# Fitting a nanobody to a polar helical face of a DUF4391 protein

A helical surface rich in charged and amide side chains poses a chemical problem: polar groups that a binder covers lose their water and need new partners, while the nonpolar patches between them need a close fit. This site on the DUF4391 domain-containing protein from Pseudomonas aeruginosa was such a surface. All structures and outcomes described here came from computation, and no affinity was measured.

Target sequence: LREDPRLAHLRWVEVGEPPQTSLHALYQGWMDCVQALQAARRTGNYRTTATPEQAAARRQALADCERLEGEISRLRAQGAKEKQMARQVEINLQLKALLAERQQIAQYL

Starting nanobody: QVQLQESGGGLVQAGGSLTLSCAVSGLTDSINAMGWFRQAPGKEREFVAAIRRIIGITYYTDSVKGRFTISRDNAKNTVFLQMNSLKPEDTAVYYCAALRKPAAGRYRRPDGYDYWGQGTQVTVSS

Folding the sequences together gives this model.
Amino acid sequence: LREDPRLAHLRWVEVGEPPQTSLHALYQGWMDCVQALQAARRTGNYRTTATPEQAAARRQALADCERLEGEISRLRAQGAKEKQMARQVEINLQLKALLAERQQIAQYL
Amino acid sequence: QVQLQESGGGLVQAGGSLTLSCAVSGLTDSINAMGWFRQAPGKEREFVAAIRRIIGITYYTDSVKGRFTISRDNAKNTVFLQMNSLKPEDTAVYYCAALRKPAAGRYRRPDGYDYWGQGTQVTVSS
Repeated sequence: LREDPRLAHLRWVEVGEPPQTSLHALYQGWMDCVQALQAARRTGNYRTTATPEQAAARRQALADCERLEGEISRLRAQGAKEKQMARQVEINLQLKALLAERQQIAQYL
Repeated sequence: QVQLQESGGGLVQAGGSLTLSCAVSGLTDSINAMGWFRQAPGKEREFVAAIRRIIGITYYTDSVKGRFTISRDNAKNTVFLQMNSLKPEDTAVYYCAALRKPAAGRYRRPDGYDYWGQGTQVTVSS
């Protein structure tokens, strides 16, 4: 976890386990750390997960945040170009709803 | 693939309660969320409630908040809709739906759901 993932492959040769099993376990550990860092970018807190259920919830929440952030970015660009006040209000209401959903989902990061 | 089967529909008096069930079979590991939709005669299919499979976040249309509760039993691959304080305007065919991909912001939209059940009739008499 505390080592650079790019260097992890240089050390697994010394483990003495079957290479395929060791590679799968090492790869999963790297992915968990990457996901914790991705979550920390959004929350400001690096947090490990204690159970497979928590890890699955984080993975789902990260995918949701990525989708929400894309939707929010698209709506902001659309709103910046929109000239009709009524349509600007509709876009802003949609943005408010998406930002609220992102905040709710962030609790699982 | 995934198959959905609704049950629990029927005739009930206004003010009554009814529990709908949706049994999910097939490759259920790919399911991200489950939803309930309804369609009254002459109207478009409308969103009722949805629940995330893993996170458990729930979504409801405004007209059912406080009266309907969506829940899940992941061990039995079943989703429930508890309907209380039923009104004649709740009369509709209720459909269970399942969604594979992350769809945050879109769990209320029928076009985002990949699998649909055949529907179960709920009739609320005055």

Residues were numbered sequentially along each chain, without an antibody numbering scheme. Each step was compared with the parent sequence, the best design up to that point.

At the start, the binder's CDR2 laid Ile54 and Ile55 against the region around target Ala57, and Ile57 against target Gln104, Ile105 and Tyr108. Binder Asn32 and Arg52 hydrogen-bonded to target Gln60, and Arg52 also formed a salt bridge with target Asp64. Binder Tyr59 and the Gly105 backbone hydrogen-bonded to target Glu101.

## CDR2 and CDR3 across the target helices

Step 1 combined I55Y in CDR2 with Y107I in CDR3, and came out ahead in the prediction. Binder Ile55 had rested on target Ala57, Gln60, Ala61 and Tyr108. Tyr55 kept these neighbours, reached target Ile105, and hydrogen-bonded to target Asp64 and the backbone of Gln60 and Ala61. A ring tipped with a hydroxyl plausibly suited this mixed surface.

Binder position 107 only grazed target Glu101 before and after. Elsewhere, the binder's Ala104 backbone gained a hydrogen bond to target Arg67, while binder Arg52 and Tyr59 lost theirs to target Gln60 and Glu101. This step alone could not divide the credit, and both swaps entered the parent sequence.

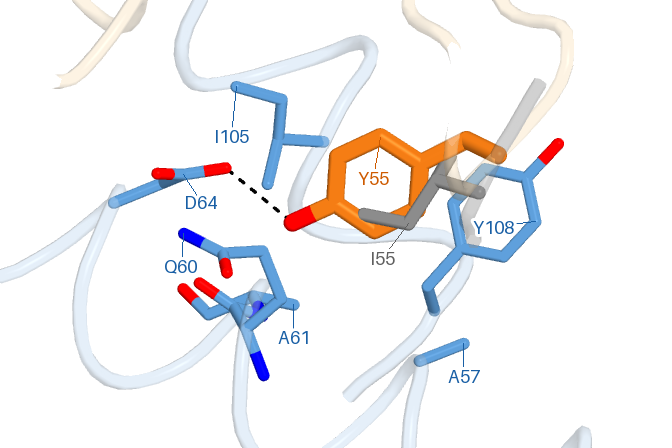
I55Y among target Ala57, Gln60, Ala61, Asp64, Ile105 and Tyr108, with the old side chain gray, the new one orange and target residues blue. The close-ups each come from a single predicted structure, whose polar contacts are dashed; the description keeps to bonds found in a majority of the models.

Step 2 made Y55F and A103F, and the modelled interface deteriorated sharply. The variant could not be placed reliably, so its contacts were unknown. Phenylalanine removed the hydroxyl that binder Tyr55 had offered target Asp64, and added bulk where binder Ala103 had hardly met target Glu101. Either change could have been responsible, and neither was kept.

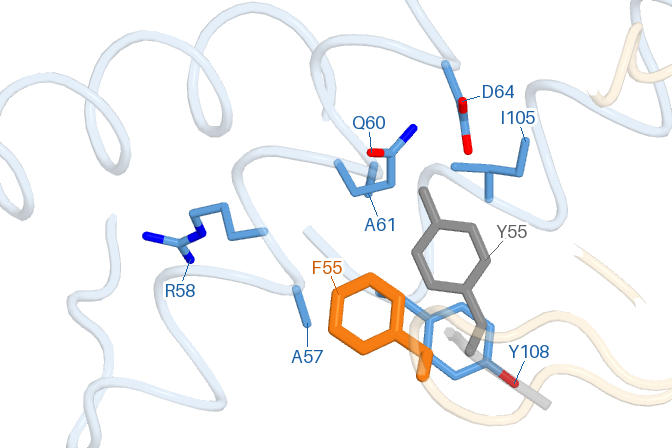
Y55F beside target Gln60, Ala61, Asp64, Ile105 and Tyr108.

With Y59F in step 3, the modelled interface improved. Binder Tyr59 had already lost its hydrogen bond and simply lay against target Glu101. Phe59 held that contact and added target Gln104, although binder Ile57 drew away from target Gln104 and Ile105. Removing an unpartnered hydroxyl may have made the ring easier to bury. Phe59 was carried forward.

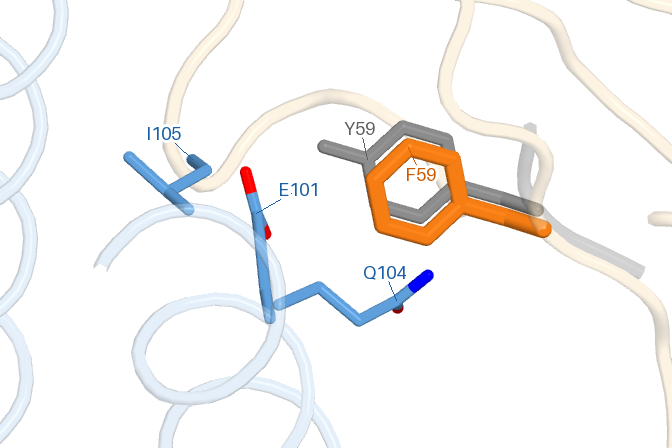
Y59F beside target Glu101, Gln104 and Ile105.

Step 4, A104Q in CDR3, came out far behind in the prediction. Binder Ala104 had sat against target Asp64, Arg67 and Leu68, with its backbone bonded to Arg67. No dependable arrangement emerged with glutamine, suggesting that the longer polar side chain did not fit the loop as it then lay. The parent sequence kept alanine.

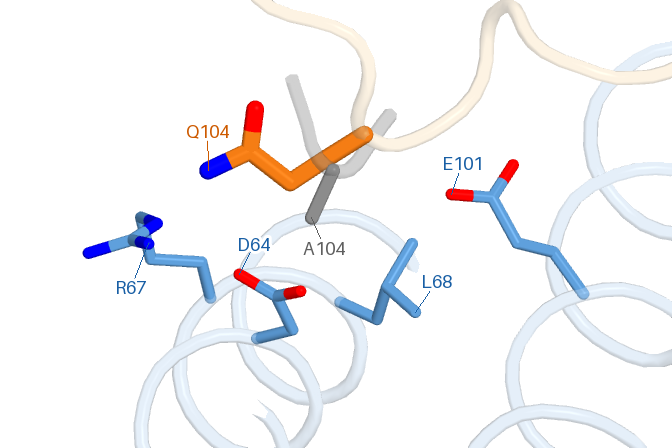
A104Q near target Asp64, Arg67, Leu68 and Glu101.

The reversion Y55I in step 5 was expected to reduce affinity greatly. Binder Ile55 still touched target Ala57 and Tyr108 and made backbone hydrogen bonds to Gln60 and Tyr108. Gone were the bond to target Asp64 and the packing against Gln60, Ala61 and Ile105. This lone swap isolated the value of Tyr55, probably its combination of reach and a polar tip, and tyrosine stayed.

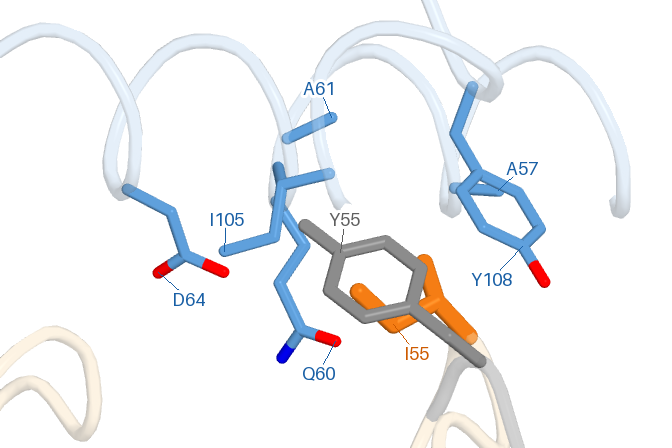
Y55I among target Ala57, Gln60, Ala61, Asp64, Ile105 and Tyr108.

## Around target Asp64, Arg67 and Glu101

Step 6 paired R52Y with A104Q and fell far behind in the prediction. It removed the salt bridge from binder Arg52 to target Asp64, along with the small side chain beside target Arg67 and Leu68. No trustworthy complex resulted. Since A104Q had fared badly alone, the effect of Tyr52 remained unclear, and both swaps were dropped.

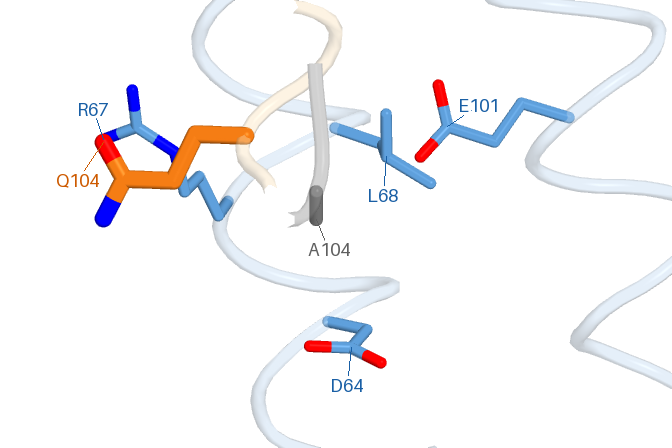
A104Q laid onto the earlier design's pose, near target Asp64, Arg67, Leu68 and Glu101.

Step 7 combined R52Y, P102Q and A104Q, and was expected to enhance affinity. The binder shifted on the target. In place of the old salt bridge, its Tyr52 hydrogen-bonded to target Arg67 and Glu101 and lay against Glu101 and Ile105, while binder Asn32 picked up target Asp64. Binder Gln104 now only brushed target Arg67, and binder Arg106 no longer sat near that like charge. Binder Tyr55 lost target Ala57, and the Gly105 backbone lost its bond to target Glu101.

Only P102Q separated this design from step 6, yet binder Gln102 made no lasting contact, where proline had just reached target Arg67. Proline restricts the backbone, so replacing it may have let CDR3 rearrange and accommodate the other swaps. All three passed into the parent sequence.

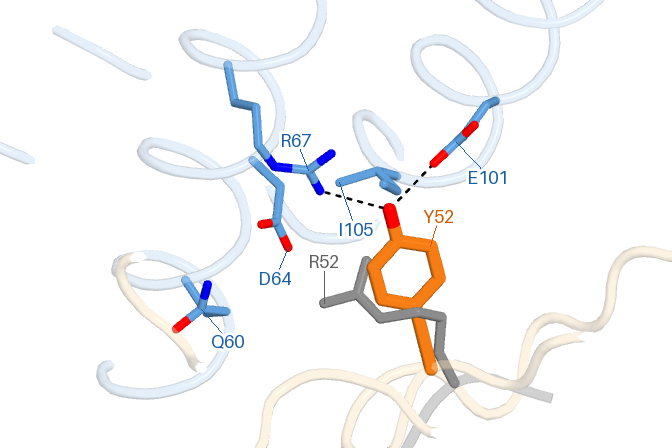
R52Y among target Gln60, Asp64, Arg67, Glu101 and Ile105.

After Y52S in step 8, the modelled interface deteriorated severely, leaving no credible placement. Serine retained a hydroxyl but was presumably too short to reach target Arg67 and Glu101, and it had no ring to cover target Ile105. Binder Tyr52 was retained.

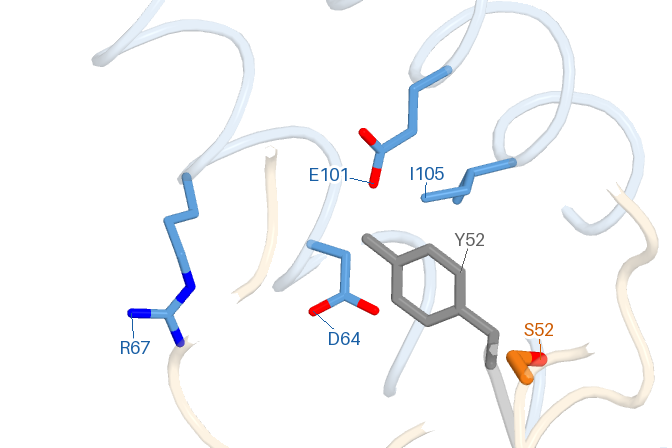
Y52S near target Asp64, Arg67, Glu101 and Ile105.

## Along the CDR3 loop

Step 9 introduced R100E and R109L, and came out about level in the prediction. Neither binder position engaged the target consistently, before or after. Even a considerable loss of positive charge therefore seemed to matter little at these positions. The parent sequence was unchanged.

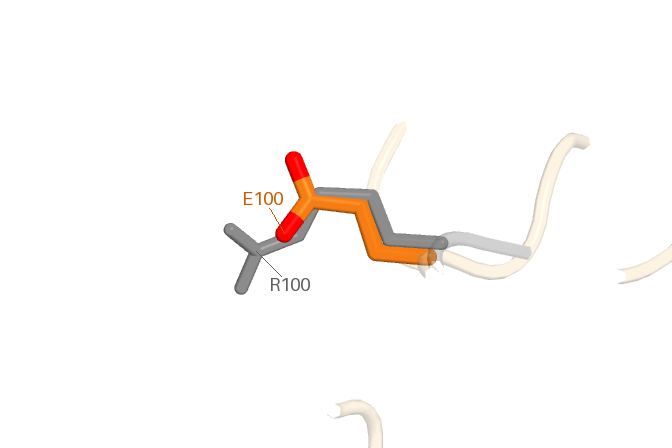
R100E, with no target residue close enough to be drawn.

R109L alone, in step 10, left the modelled interface essentially as it was. Leucine found no regular partner on the target, just as binder Arg109 had found none. This argued against two large effects having cancelled in step 9. The swap was not adopted.

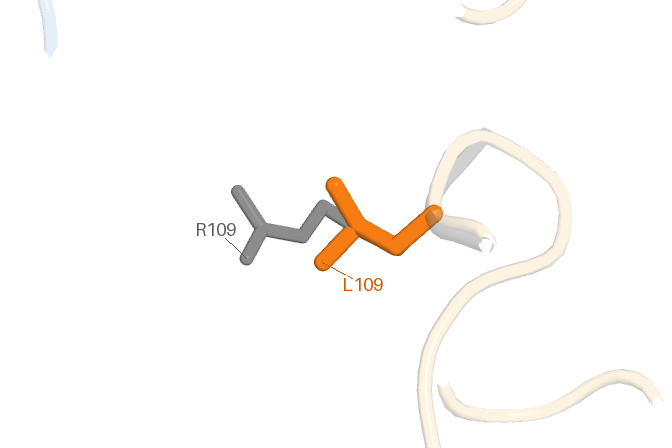
R109L, with no target residue near enough to appear.

Step 11, A103S with R108A, was expected to leave affinity about the same. Binder position 103 skimmed target Arg67 with either side chain. Shortening binder Arg108 ended a marginal contact with target Ala97, and the backbone bond from binder Lys101 to target Gln60 also disappeared. These losses apparently cost little, but neither swap was kept.

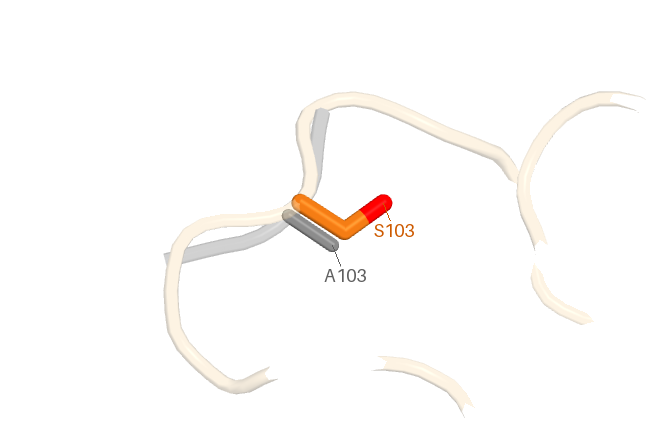
A103S, with no target residue within drawing range.

## The binder loops facing target Gln60 and Glu101

Step 12 brought together Y55V, K101Y and G105R, and came out far behind in the prediction. The binder adopted a different orientation. Its Val55 touched target Ala57, Gln60, Ala61 and Tyr108 but made none of tyrosine's hydrogen bonds. Binder Tyr101 lost lysine's hold on target Gln60, and Arg105 merely grazed target Gln54, whereas the glycine backbone had bonded to target Arg67. With losses at every swapped position, no single cause could be assigned, and all were discarded.

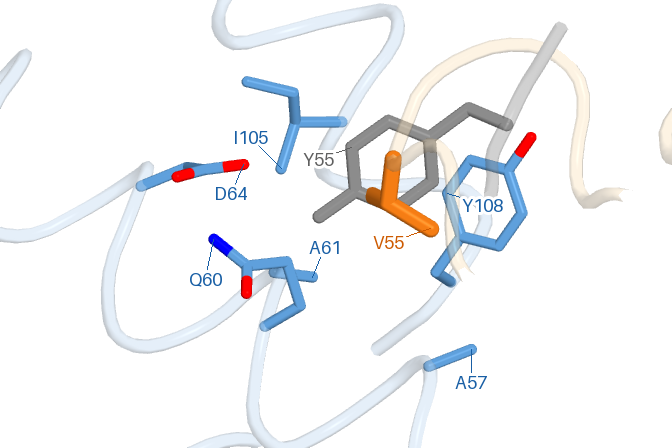
Y55V among target Ala57, Gln60, Ala61, Asp64, Ile105 and Tyr108.

Under Y52R, Y55I and G105R in step 13, the modelled interface deteriorated greatly, and the binder found no well-defined position. Both tyrosines were gone, with the hydroxyls that had served target Asp64, Arg67 and Glu101. Arginine also added bulk and positive charge where binder Gly105 had approached target Arg67. Any of these might have contributed, and the parent sequence stood.

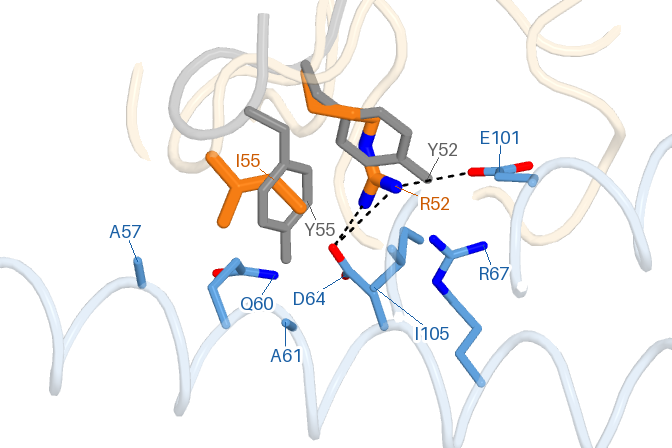
Y55I and Y52R near target Gln60, Ala61, Asp64, Arg67, Glu101 and Ile105.

Step 14 made T28I, F59Y and R100E, and finished roughly even in the prediction. Binder positions 28 and 100 stayed out of steady contact. Binder Tyr59 kept the packing on target Glu101 and added packing and a hydrogen bond with target Gln104. The extra contacts brought no net gain, perhaps because the bond only repaid the cost of taking the hydroxyl out of water. Phe59 remained, though its advantage in step 3 may have depended on context.

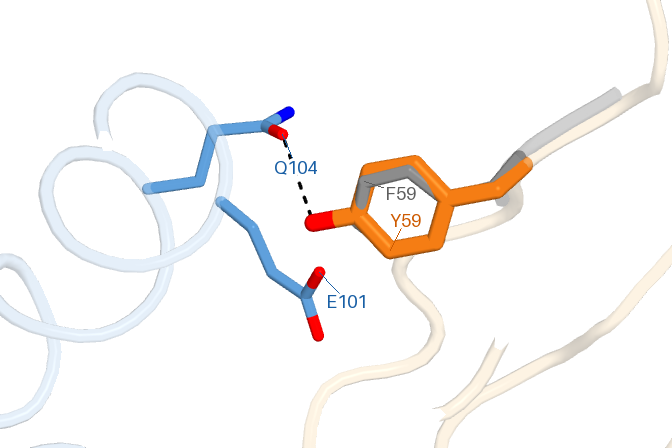
F59Y beside target Glu101 and Gln104.

Step 15, N32K in CDR1, was expected to reduce affinity. Binder Asn32 had touched target Gln60 and hydrogen-bonded to Asp64. Lysine kept the former contact and made a salt bridge with Asp64, but it brought its charge close to target Arg67, and binder Lys101 lost its contacts with target Gln60. Repulsion and the disturbed neighbour probably outweighed the new ion pair, so asparagine stayed.

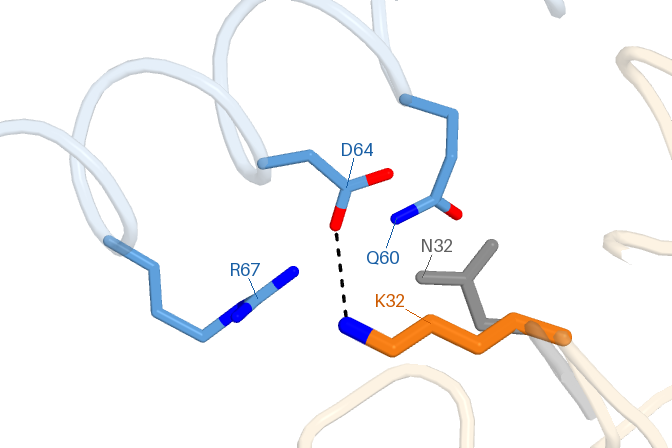
N32K beside target Gln60, Asp64 and Arg67.

Y55Q and F59Y put step 16 far behind in the prediction, with no reliable geometry to inspect. Glutamine at binder position 55 could offer hydrogen bonds, but lacked the rigid ring that had spanned target Ala61, Ile105 and Tyr108. Tyr59 had been tolerated in step 14, making Y55Q the likelier cause, although it was not isolated. Neither swap was retained.

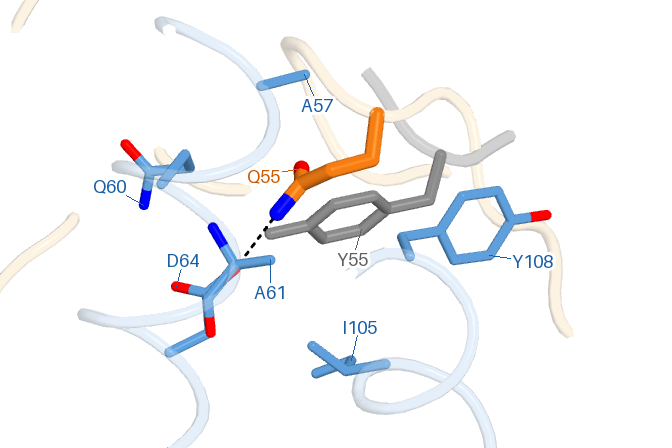
Y55Q among target Ala57, Gln60, Ala61, Asp64, Ile105 and Tyr108.

In step 17, N32F and Y55F were expected to reduce affinity steeply. Binder Asn32 and Tyr55 had both hydrogen-bonded to target Asp64, which a phenylalanine side chain could not do. Covering that carboxylate without a partner would be costly, but the complex was too uncertain to confirm this explanation. Both swaps were set aside.

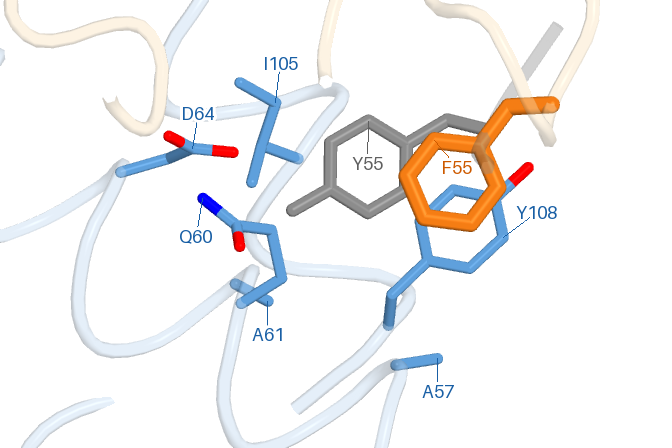
Y55F laid onto the earlier design's pose, near target Gln60, Ala61, Asp64, Ile105 and Tyr108.

## CDR3 beside target Arg67

Step 18 placed Q104Y and R108Y in the binder, and the modelled interface deteriorated drastically. The old side chains had made only glancing contact with target Arg67 and Ala97, respectively, so lost contacts did not explain the result. The variant had no settled placement, and crowding or a change in loop shape remained guesses. The swaps were rejected.

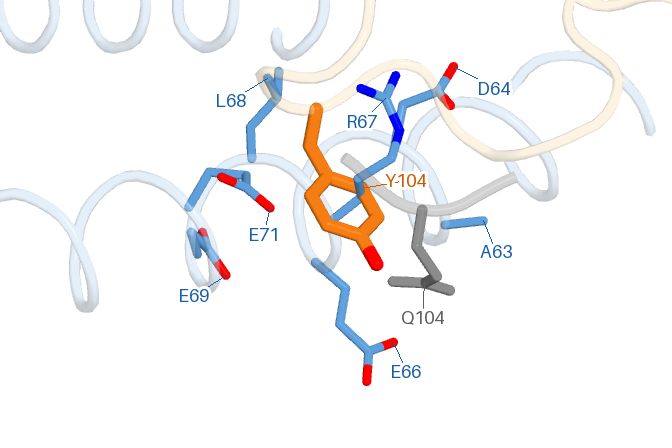
Q104Y laid onto the earlier design's pose, near target Asp64, Arg67, Leu68 and Glu71.

## The whole interface

The best design was the parent sequence established in step 7, carrying R52Y, I55Y, Y59F, P102Q, A104Q and Y107I. It came out far ahead of the starting nanobody in the prediction, with moderate confidence in its modelled interface.

Final sequence: QVQLQESGGGLVQAGGSLTLSCAVSGLTDSINAMGWFRQAPGKEREFVAAIYRIYGITFYTDSVKGRFTISRDNAKNTVFLQMNSLKPEDTAVYYCAALRKQAQGRIRRPDGYDYWGQGTQVTVSS

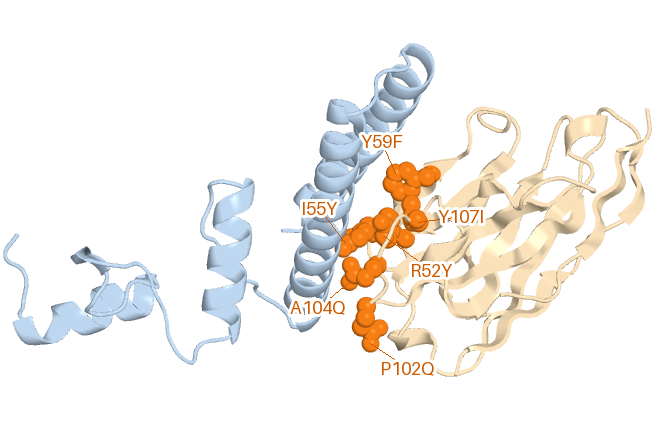
The final complex, with the target pale blue, the binder pale orange and side chains that differ from the start as orange spheres.

The predictions favored CDR2 side chains that could both pack against the helices and satisfy their polar groups. Binder Tyr55 linked target Gln60, Ala61 and Asp64 with Ile105 and Tyr108, while binder Tyr52, in the company of the CDR3 swaps, joined target Arg67, Glu101 and Ile105. Around them, binder Ile54, Ile57 and an aromatic ring at 59 supplied packing, and neutral Asn32 was preferred to lysine beside target Asp64.

In CDR3, the backbone at binder Lys101 and Gly105 bonded to target Gln60 and Arg67. Binder Arg106 lay on target Leu75 and Leu98, paired with Glu71 and bonded to Gln94, despite the nearby target Arg74, but its importance was never tested. Binder positions 100 and 109 tolerated the changes tried.

On this target, the predictions favored keeping both tyrosines, avoiding added positive charge near target Arg67, and avoiding bulky rings at binder positions 104 and 108 together. They accepted glutamine at binder position 104 only in designs that had also replaced Pro102, so such loop swaps were best judged in combination.